# Mutating a minibinder against isopentenyl-diphosphate Delta-isomerase

The target is isopentenyl-diphosphate Delta-isomerase from unclassified Gammaproteobacteria.

Target sequence: MSKHPVSSPEEELILVDSSDKSIGYLSKLEAHQGTGTLHRAFSVFLFNKKGQLLLQQRSREKLLWPLFWSNSCCSPPRSGESPEKAVHRRLREELGVSSRVSFLFKFEYKAAFKDIGTEHELCWVWAGKIEEKNLSFNPSEIEAIRFVFPEELDSELARNGDQYTPWIKIEWQRIKEEYMSSIKDILV

Starting minibinder: MKRKITEEEIERLIEEAVKRGKIKEVKKLENGRYAVFAPNGSLIAILTKRSLYYFLKSLLNSQ

The predicted pose of the binder on its target:
């Protein structure tokens, strides 16, 4: 059996308190059981130079929110990883790209997926640029991709919001309200 | 699983989307996915057959 090391239930996540202070480690599987255990994570929003956001459809193989549409990439860092190192590692593993990223903000959220598991994350949100020619996504993680303008995403969330992960809705709203100038600076 | 989406249905939707200037073309990839190109030739999606169907239906319904 071949295996893909991009994510495993035994990998150790960084547990944090609500002030983002590291307080321990827990396996990925255990952190998502029950009501979830607060851990560090990241979300990345990649835009092409036309200003379109790369969306991904999560693979059917994902335990939580399979086949849901979401932002470009998200994952927890592993124990011992710096925030930027974790982002770059996952961008390579999941999307095949080496994009520069800029930190935008942190937020805490909690969301249950049916009775299967719970995400409880202190999430670091990053934005960056992507060149479409370099994109080579990992089909074990990603089912499909789209490039959408901000107004197209607004329309999608209004019409088909139940097909989108809970965190992209929170993240996108805050990006629109507070960080669109940062996105414009990234694209220059 | 819901009803099957036929190749004829997909081809019809692609032709209409091209005719209306919404896309330039769709290329079927070896892995069974479909690459969708905007009128200016840029890549705008890589979709499964089912996702392509709903993408095209939505695109054509938006006027």
């Amino acid at each position: 059996m071949s295996k893909h090391p991009v994510s495993s239930p035994e990998e150790e996540l960084i547990l944090v308190d609500s002030s983002d202070k590291s307080i321990g480690y827990l396996s990925k599987l255990e952190a998502h059981q029950g009501t979830g255990t607060l851990h560090r994570a990241f979300s990345v929003f990649l835009f092409n130079k036309k200003g379109q956001l790369l969306l991904q459809q999560r693979s059917r193989e994902k335990l939580l929110w399979p086949l849901f549409w979401s932002n470009s990439c998200c994952s927890p860092p592993r124990s011992g990883e710096s925030p930027e190192k974790a982002v770059h590692r996952r961008l390579r593993e999941e999307l095949g790209v080496s994009s520069r990223v800029s930190f935008l903000f942190k937020f805490e959220y909690k969301a249950a997926f049916k009775d299967i598991g719970t995400e409880h994350e202190l999430c670091w949100v990053w934005a960056g640029k992507i060149e479409e020619k370099n994109l080579s996504f990992n089909p074990s993680e990603i089912e499909a991709i789209r490039f959408v303008f901000p107004e197209e995403l607004d329309s999608e969330l209004a019409r088909n919001g139940d097909q989108y992960t809970p965190w992209i809705k929170i993240e996108w709203q805050r990006i629109k309200e507070e960080y669109m100038s940062s996105i414009k600076d990234i694209l220059v | 699983m819901k009803r099957k989406i036929t190749e004829e249905e997909i081809e019809r939707l692609i032709e209409e989307a091209v005719k209306r200037g919404k896309i330039k073309e769709v290329k079927k990839l070896e892995n069974g996915r479909y690459a969708v190109f905007a009128p200016n030739g840029s890549l705008i999606a890589i979709l499964t057959k089912r996702s392509l169907y709903y993408f095209l239906k939505s695109l054509l319904n938006s006027q």

All structures and binding changes here are a model's predictions, not measurements.

## Candidate 1

By the prediction, mutating the binder with Ser42→Met, Ile46→Val, Leu47→Phe and Phe55→Ser appears to compromise binding severely. In the starting design, Ile46 on strand 3 lies against target Phe137 and Ile145 and pairs its backbone with Ile145, while Phe55 on helix 2 rests on target Arg146. Binder Ser42 and Leu47 make only glancing contacts. The variant cannot be placed reliably, so the cause stays open, and the starting design is kept.

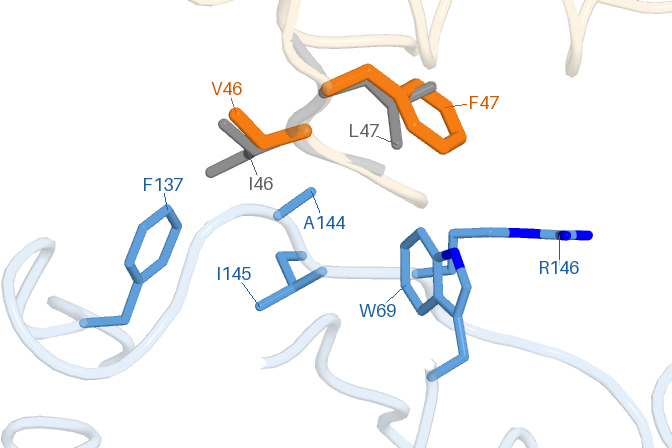
Ile46→Val and Leu47→Phe laid onto the earlier pose, with old side chains gray, new ones orange, and target Trp69, Phe137, Ala144, Ile145 and Arg146 blue. These views use one predicted model apiece and draw its polar contacts as dashes; the text follows the consensus of the predictions, so the two can differ.

## Candidate 2

Computed for Asn40→Asp: tighter binding to the target. The neutral asparagine, in a binder loop, only grazes target Lys50. Aspartate is about the same size but negatively charged, and it forms a salt bridge with that lysine, which probably explains the gain. Asp40 is carried forward.

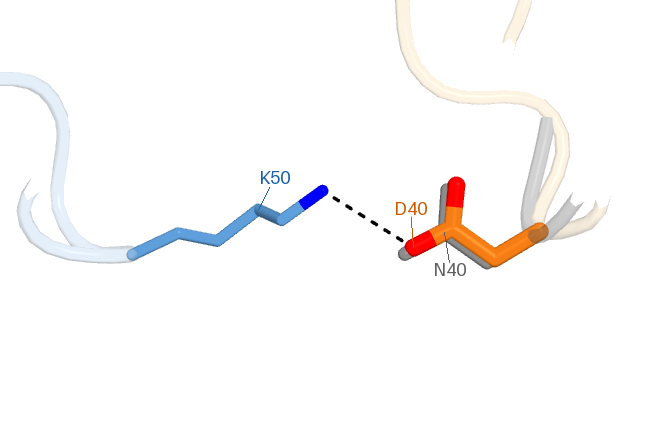
Asn40→Asp beside target Lys50.

## Candidate 3

Predicted binding with Ile10→Val, Ile44→Ser, Thr48→Arg and Leu60→Ile improves. Loop residue Thr48 already touches target Glu143, and arginine adds a salt bridge to it, despite sitting near the like charge of target Arg60. Ser44 keeps the backbone hydrogen bond to target Phe147, and helical positions 10 and 60 have no lasting target contact. Elsewhere, binder Arg33 gains a hydrogen bond to the backbone of target Ile142, and binder Leu43 settles against Phe147. The salt bridge plausibly helps, but no mutation is isolated. All four are kept.

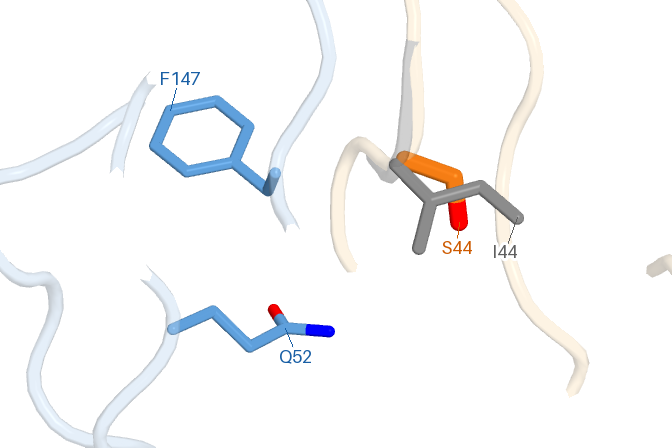
Ile44→Ser with target Gln52 and Phe147.

## Candidate 4

Modelled consequence of Ser42→His, Leu43→Pro, Arg48→Asn and Phe55→Trp: greatly weakened binding. The three replaced loop residues supply a hydrogen bond to target Lys50, nonpolar contact with target Phe147 and the salt bridge to target Glu143, while Phe55 now only brushes target Arg146. Proline may also distort the loop, but no dependable complex emerges to separate these effects. The set is dropped.

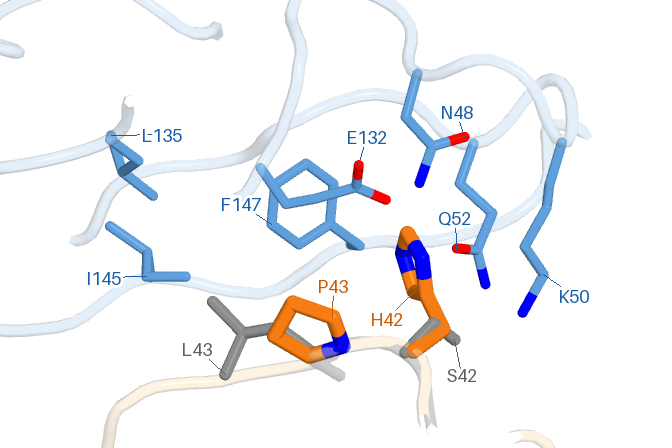
Leu43→Pro and Ser42→His laid onto the earlier pose, with target residues including Lys50, Glu132 and Phe147.

## Candidate 5

Leu43→Gln, placed in the best design so far, shifts predicted binding very unfavorably. Leucine in this loop lies against the ring of target Phe147. Glutamine holds no stable contact, and the binder adopts a different pose. A polar amide is a poor substitute for hydrocarbon here, suggesting that Leu43 is a hydrophobic anchor. Leucine stays.

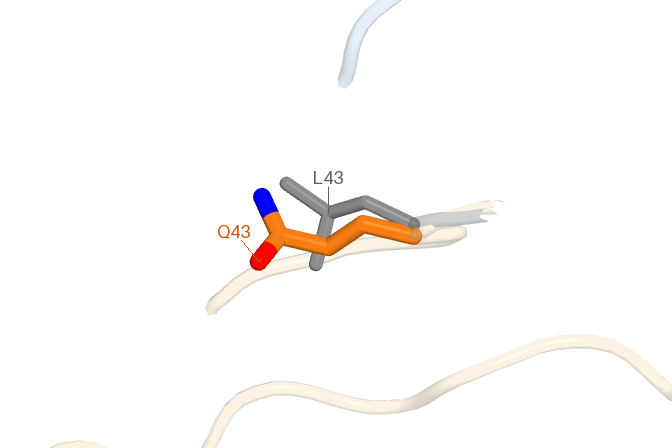
Leu43→Gln, with the old binder laid onto the new pose and no target residue near enough to draw.

## Candidate 6

In the model, Ile46→Lys appears to compromise binding heavily. Lysine still meets target Phe137 and Ile145 and keeps the backbone hydrogen bond, so the contacts alone do not explain the loss. The likely cost is putting a flexible, charged side chain on a greasy patch that suits isoleucine, whose branching also favors a strand. Ile46 stays.

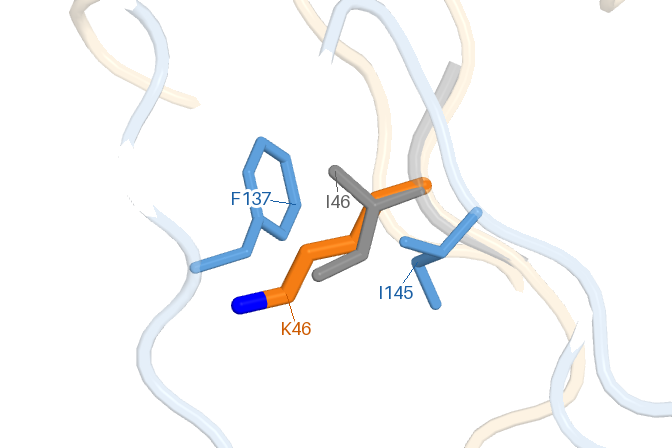
Ile46→Lys with target Phe137 and Ile145.

## Candidate 7

Computed for Ile14→Val: essentially unaltered binding. This helix 1 position has no persistent target contact with either side chain, so trimming one carbon removes nothing from the interface. The mutation is not adopted.

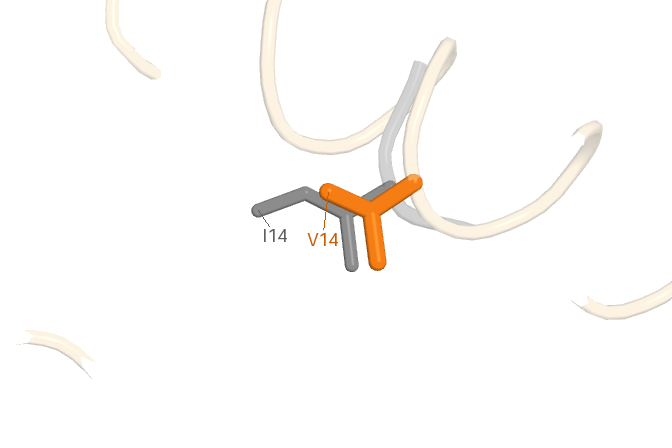
Ile14→Val, with no target residue close enough to draw.

## Candidate 8

Predicted binding with Lys4→Arg holds about level. The swap preserves a positive charge in a loop near the binder's N-terminus, where neither residue steadily engages the target. Lys4 remains.

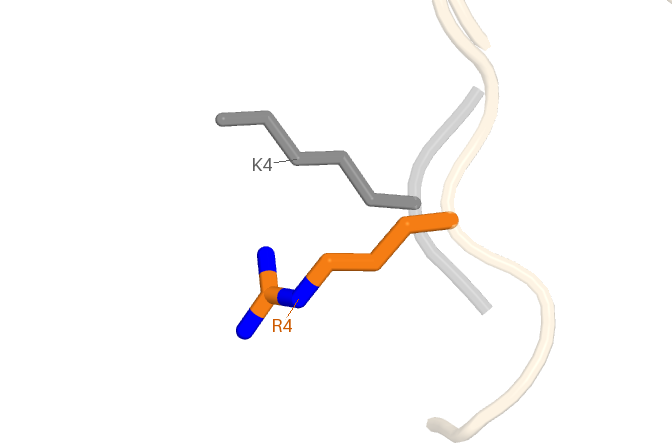
Lys4→Arg, with no target residue within drawing range.

## Candidate 9

Expected consequence of Arg33→Lys, Leu43→Ala, Ile46→Arg and Leu47→Ala: much weaker binding. Beforehand, Arg33 on strand 2 leans on target Phe137, hydrogen-bonds to the backbone of target Ile142 and Glu143, and pairs with the Glu143 charge. The alanines shorten the leucines that meet target Phe147 and Trp69, and Arg46 brings charge to the position where lysine fares badly. Any of these could contribute, and the variant's placement is too uncertain to tell. None is kept.

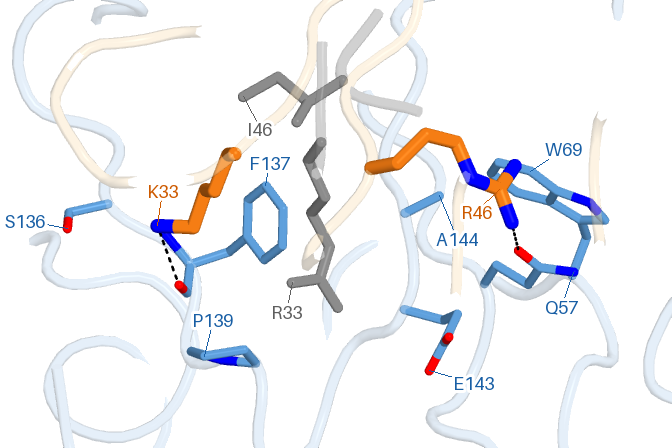
Arg33→Lys and Ile46→Arg, with target residues including Trp69, Phe137 and Glu143.

## Candidate 10

Ser44→Leu, placed in the best design so far, leaves modelled binding roughly where it was. Leucine makes the same backbone hydrogen bond to target Phe147 as serine and the original isoleucine. This strand 3 position seems to work through its main chain, leaving the side chain fairly free. Ser44 is retained.

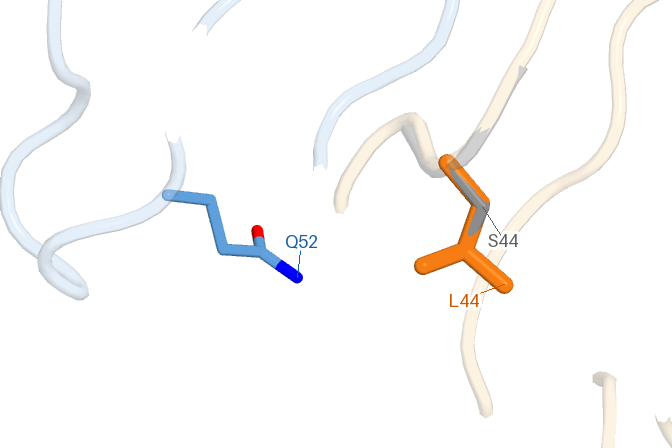
Ser44→Leu beside target Gln52.

## Candidate 11

By the prediction, combining Arg33→Met, Ser42→Tyr, Ser44→Met and Leu47→Tyr appears to be neutral. Met33 stays against target Phe137 but loses arginine's hydrogen bonds and salt bridge. Tyr42 rests on target Lys50 in place of a hydrogen bond, and Met44 preserves the backbone pairing. Tyr47 extends the contact with target Trp69 to target Ala144 and Arg146. Added packing may offset the lost polar bonds, but the set is not carried forward.

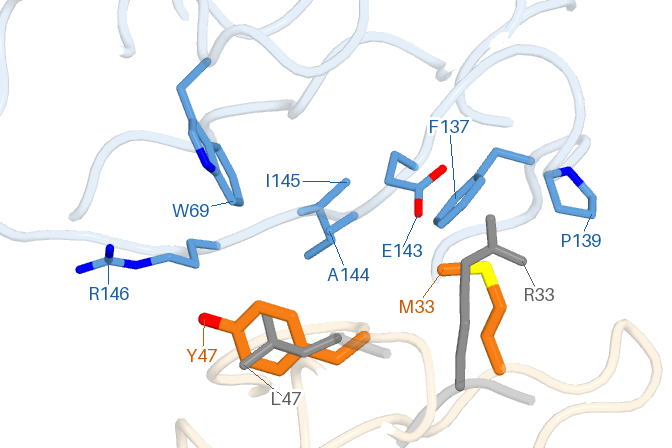
Arg33→Met and Leu47→Tyr, with target residues including Trp69, Phe137, Glu143 and Arg146.

## Candidate 12

Computed for Arg33→Leu, Asp40→Gln, Ser44→Pro and Ala45→Leu: far weaker binding. The binder sits differently, and positions 33 and 40 lose their salt bridges. Pro44 and Leu45 leave target Phe147 and Arg146, instead grazing target Lys110 and contacting target Ala111, respectively. Proline lacks a backbone amide hydrogen and may break the strand pairing, though its effect is not isolated. The set is discarded.

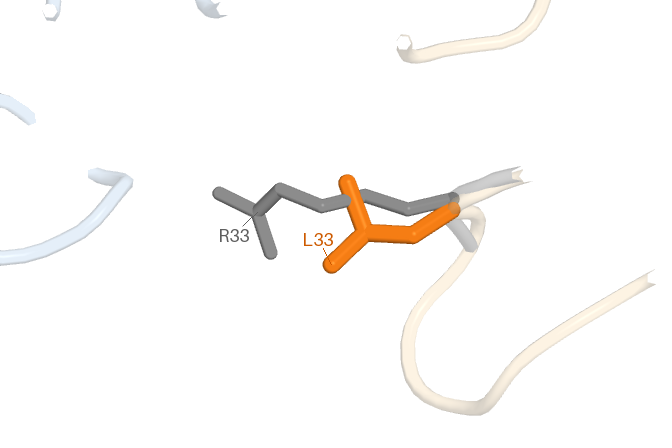
Arg33→Leu, with the old binder laid onto the new pose and no target residue close enough to show.

## Candidate 13

Modelled binding with Lys2→Arg, Leu29→Gln, Ser51→Gly and Phe55→Tyr improves. On helix 2, Phe55 only skims target Arg146, whereas tyrosine lies against it, and an aromatic ring with a polar tip generally suits arginine. Binder positions 2, 29 and 51 make no sustained target contact before or after. Tyr55 is the visible interface change, but indirect effects of the others cannot be excluded. All four enter the best design so far.

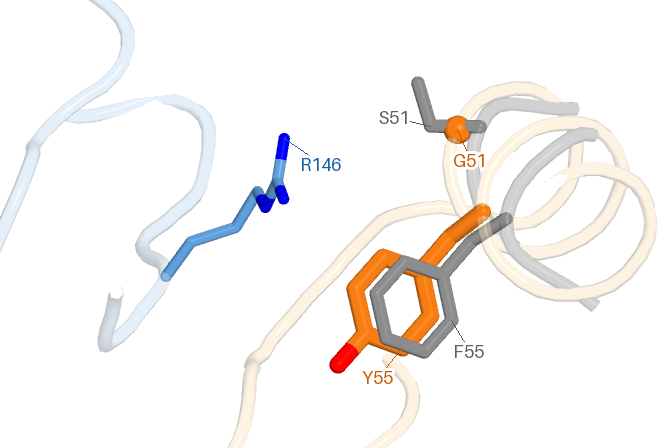
Phe55→Tyr and Ser51→Gly with target Arg146.

## Candidate 14

Predicted consequence of Asp40→Glu, Ile46→Asn, Leu47→Gly and Arg48→Met: sharply weakened binding. Glu40 keeps the salt bridge to target Lys50, and Asn46 keeps isoleucine's contacts while making them polar. Gly47 loses target Trp69, and Met48 cannot form the salt bridge to target Glu143. The pose shifts, and binder Leu43 comes off target Phe147. Several losses probably add up, and the set is rejected.

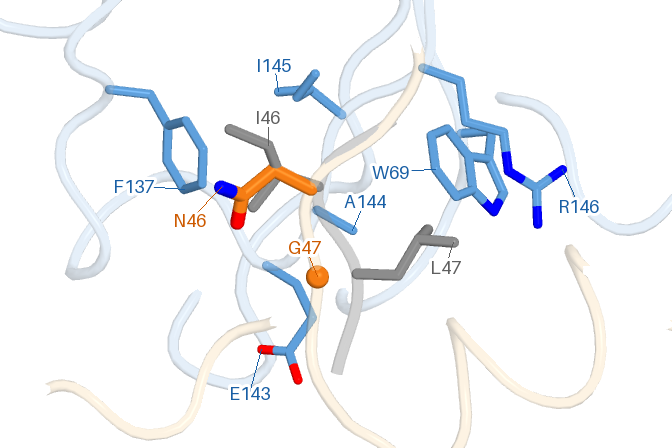
Ile46→Asn and Leu47→Gly, with target residues including Trp69, Phe137 and Ile145.

## Candidate 15

Arg33→Glu, Ala38→Trp, Leu43→Lys and Leu47→Asp, placed in the best design so far, shift computed binding very unfavorably. The model finds no trustworthy arrangement, so only the old contacts offer clues. Glu33 could repel target Glu143, charges replace the leucines against target Phe147 and Trp69, and tryptophan adds bulk to a loop beside target Lys50. None is adopted.

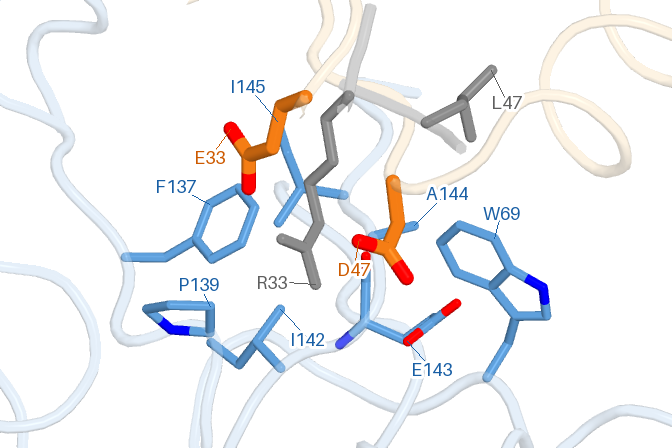
Arg33→Glu and Leu47→Asp laid onto the earlier pose, with target residues including Trp69, Phe137 and Glu143.

## Candidate 16

In the model, combining Arg33→Ile, Ala38→Val, Ser42→His and Ser44→Met appears to compromise binding badly. The mutations remove Arg33's polar bonds and alter two loop residues beside target Lys50, and the complex is no longer predicted reliably. Candidate 11 tolerates Met44 and replacements at 33 and 42, so the cause may be these particular side chains, Val38, or the absence of a compensating Tyr47. The set is dropped.

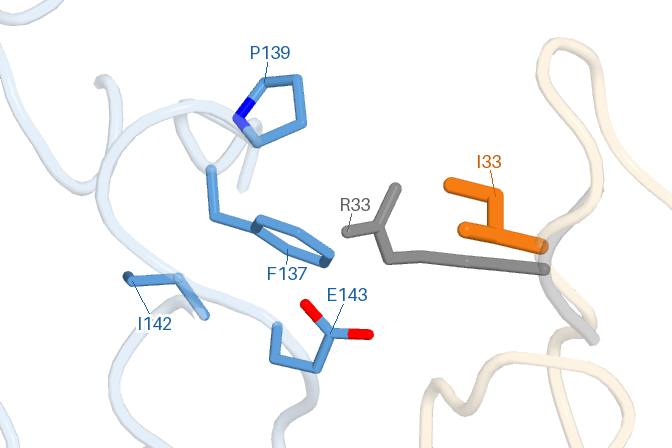
Arg33→Ile with target Phe137, Pro139, Ile142 and Glu143.

## Candidate 17

Computed for Arg33→Asp, Asp40→Asn, Ile46→Leu and Leu47→Glu: much weaker binding. Asp33 reverses the charge facing target Glu143, and Asn40 undoes the favorable mutation beside target Lys50. Leu46 reshapes the side chain at target Phe137 and Ile145, while Glu47 puts an acid where leucine meets target Trp69. Without a credible pose, their shares are unknown. None is kept.

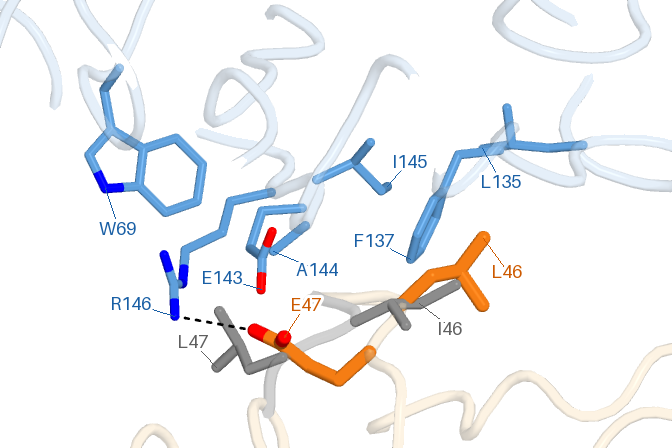
Ile46→Leu and Leu47→Glu, with target residues including Trp69, Phe137 and Ile145.

## Candidate 18

Predicted binding with Ala45→Phe worsens greatly. Alanine on strand 3 fits against target Arg146. Phenylalanine keeps that contact and reaches target Trp69, but binder Leu47 loses Trp69 and binder Tyr55 loses Arg146. The large ring seems to crowd out its neighbors, costing more than it adds. Ala45 stays.

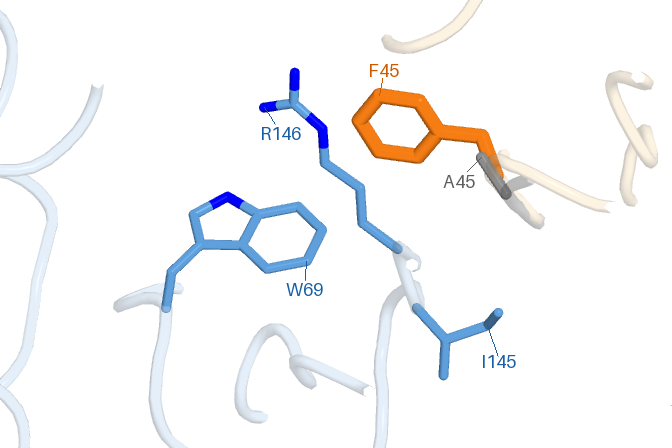
Ala45→Phe with target Trp69, Ile145 and Arg146.

## Final design and target preferences

The best design overall is candidate 13, predicted to bind far better than the start, with a confidently modelled interface. It carries Lys2→Arg, Ile10→Val, Leu29→Gln, Asn40→Asp, Ile44→Ser, Thr48→Arg, Ser51→Gly, Phe55→Tyr and Leu60→Ile.

Final sequence: MRRKITEEEVERLIEEAVKRGKIKEVKKQENGRYAVFAPDGSLSAILRKRGLYYYLKSLINSQ

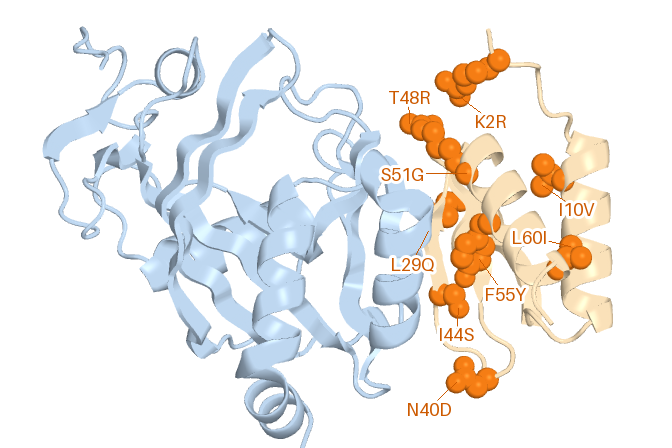
The final complex, with the target pale blue, the binder pale orange and side chains that differ from the start as orange spheres.

The predictions favor a binder strand whose backbone, at positions 44 and 46, pairs with target Phe147 and Ile145. Along it they favor nonpolar side chains: Leu43 against target Phe147, a small Ala45 against target Arg146, Ile46 against target Phe137 and Ile145, and Leu47 against target Trp69. Position 44 accepts varied side chains.

Around this core, they favor Asp40 opposite target Lys50, with binder Ser42 hydrogen-bonding alongside. Arg33 and Arg48 complement target Glu143, and Tyr55 suits target Arg146, though these three are tested only in combinations and Arg33 is replaceable in one.

The clearest changes to avoid are polar glutamine at 43, a bulky ring at 45 and positive charge at 46. On the weaker evidence of combined mutations, the predictions also disfavor proline at 43 or 44 and acids at 33 or 47.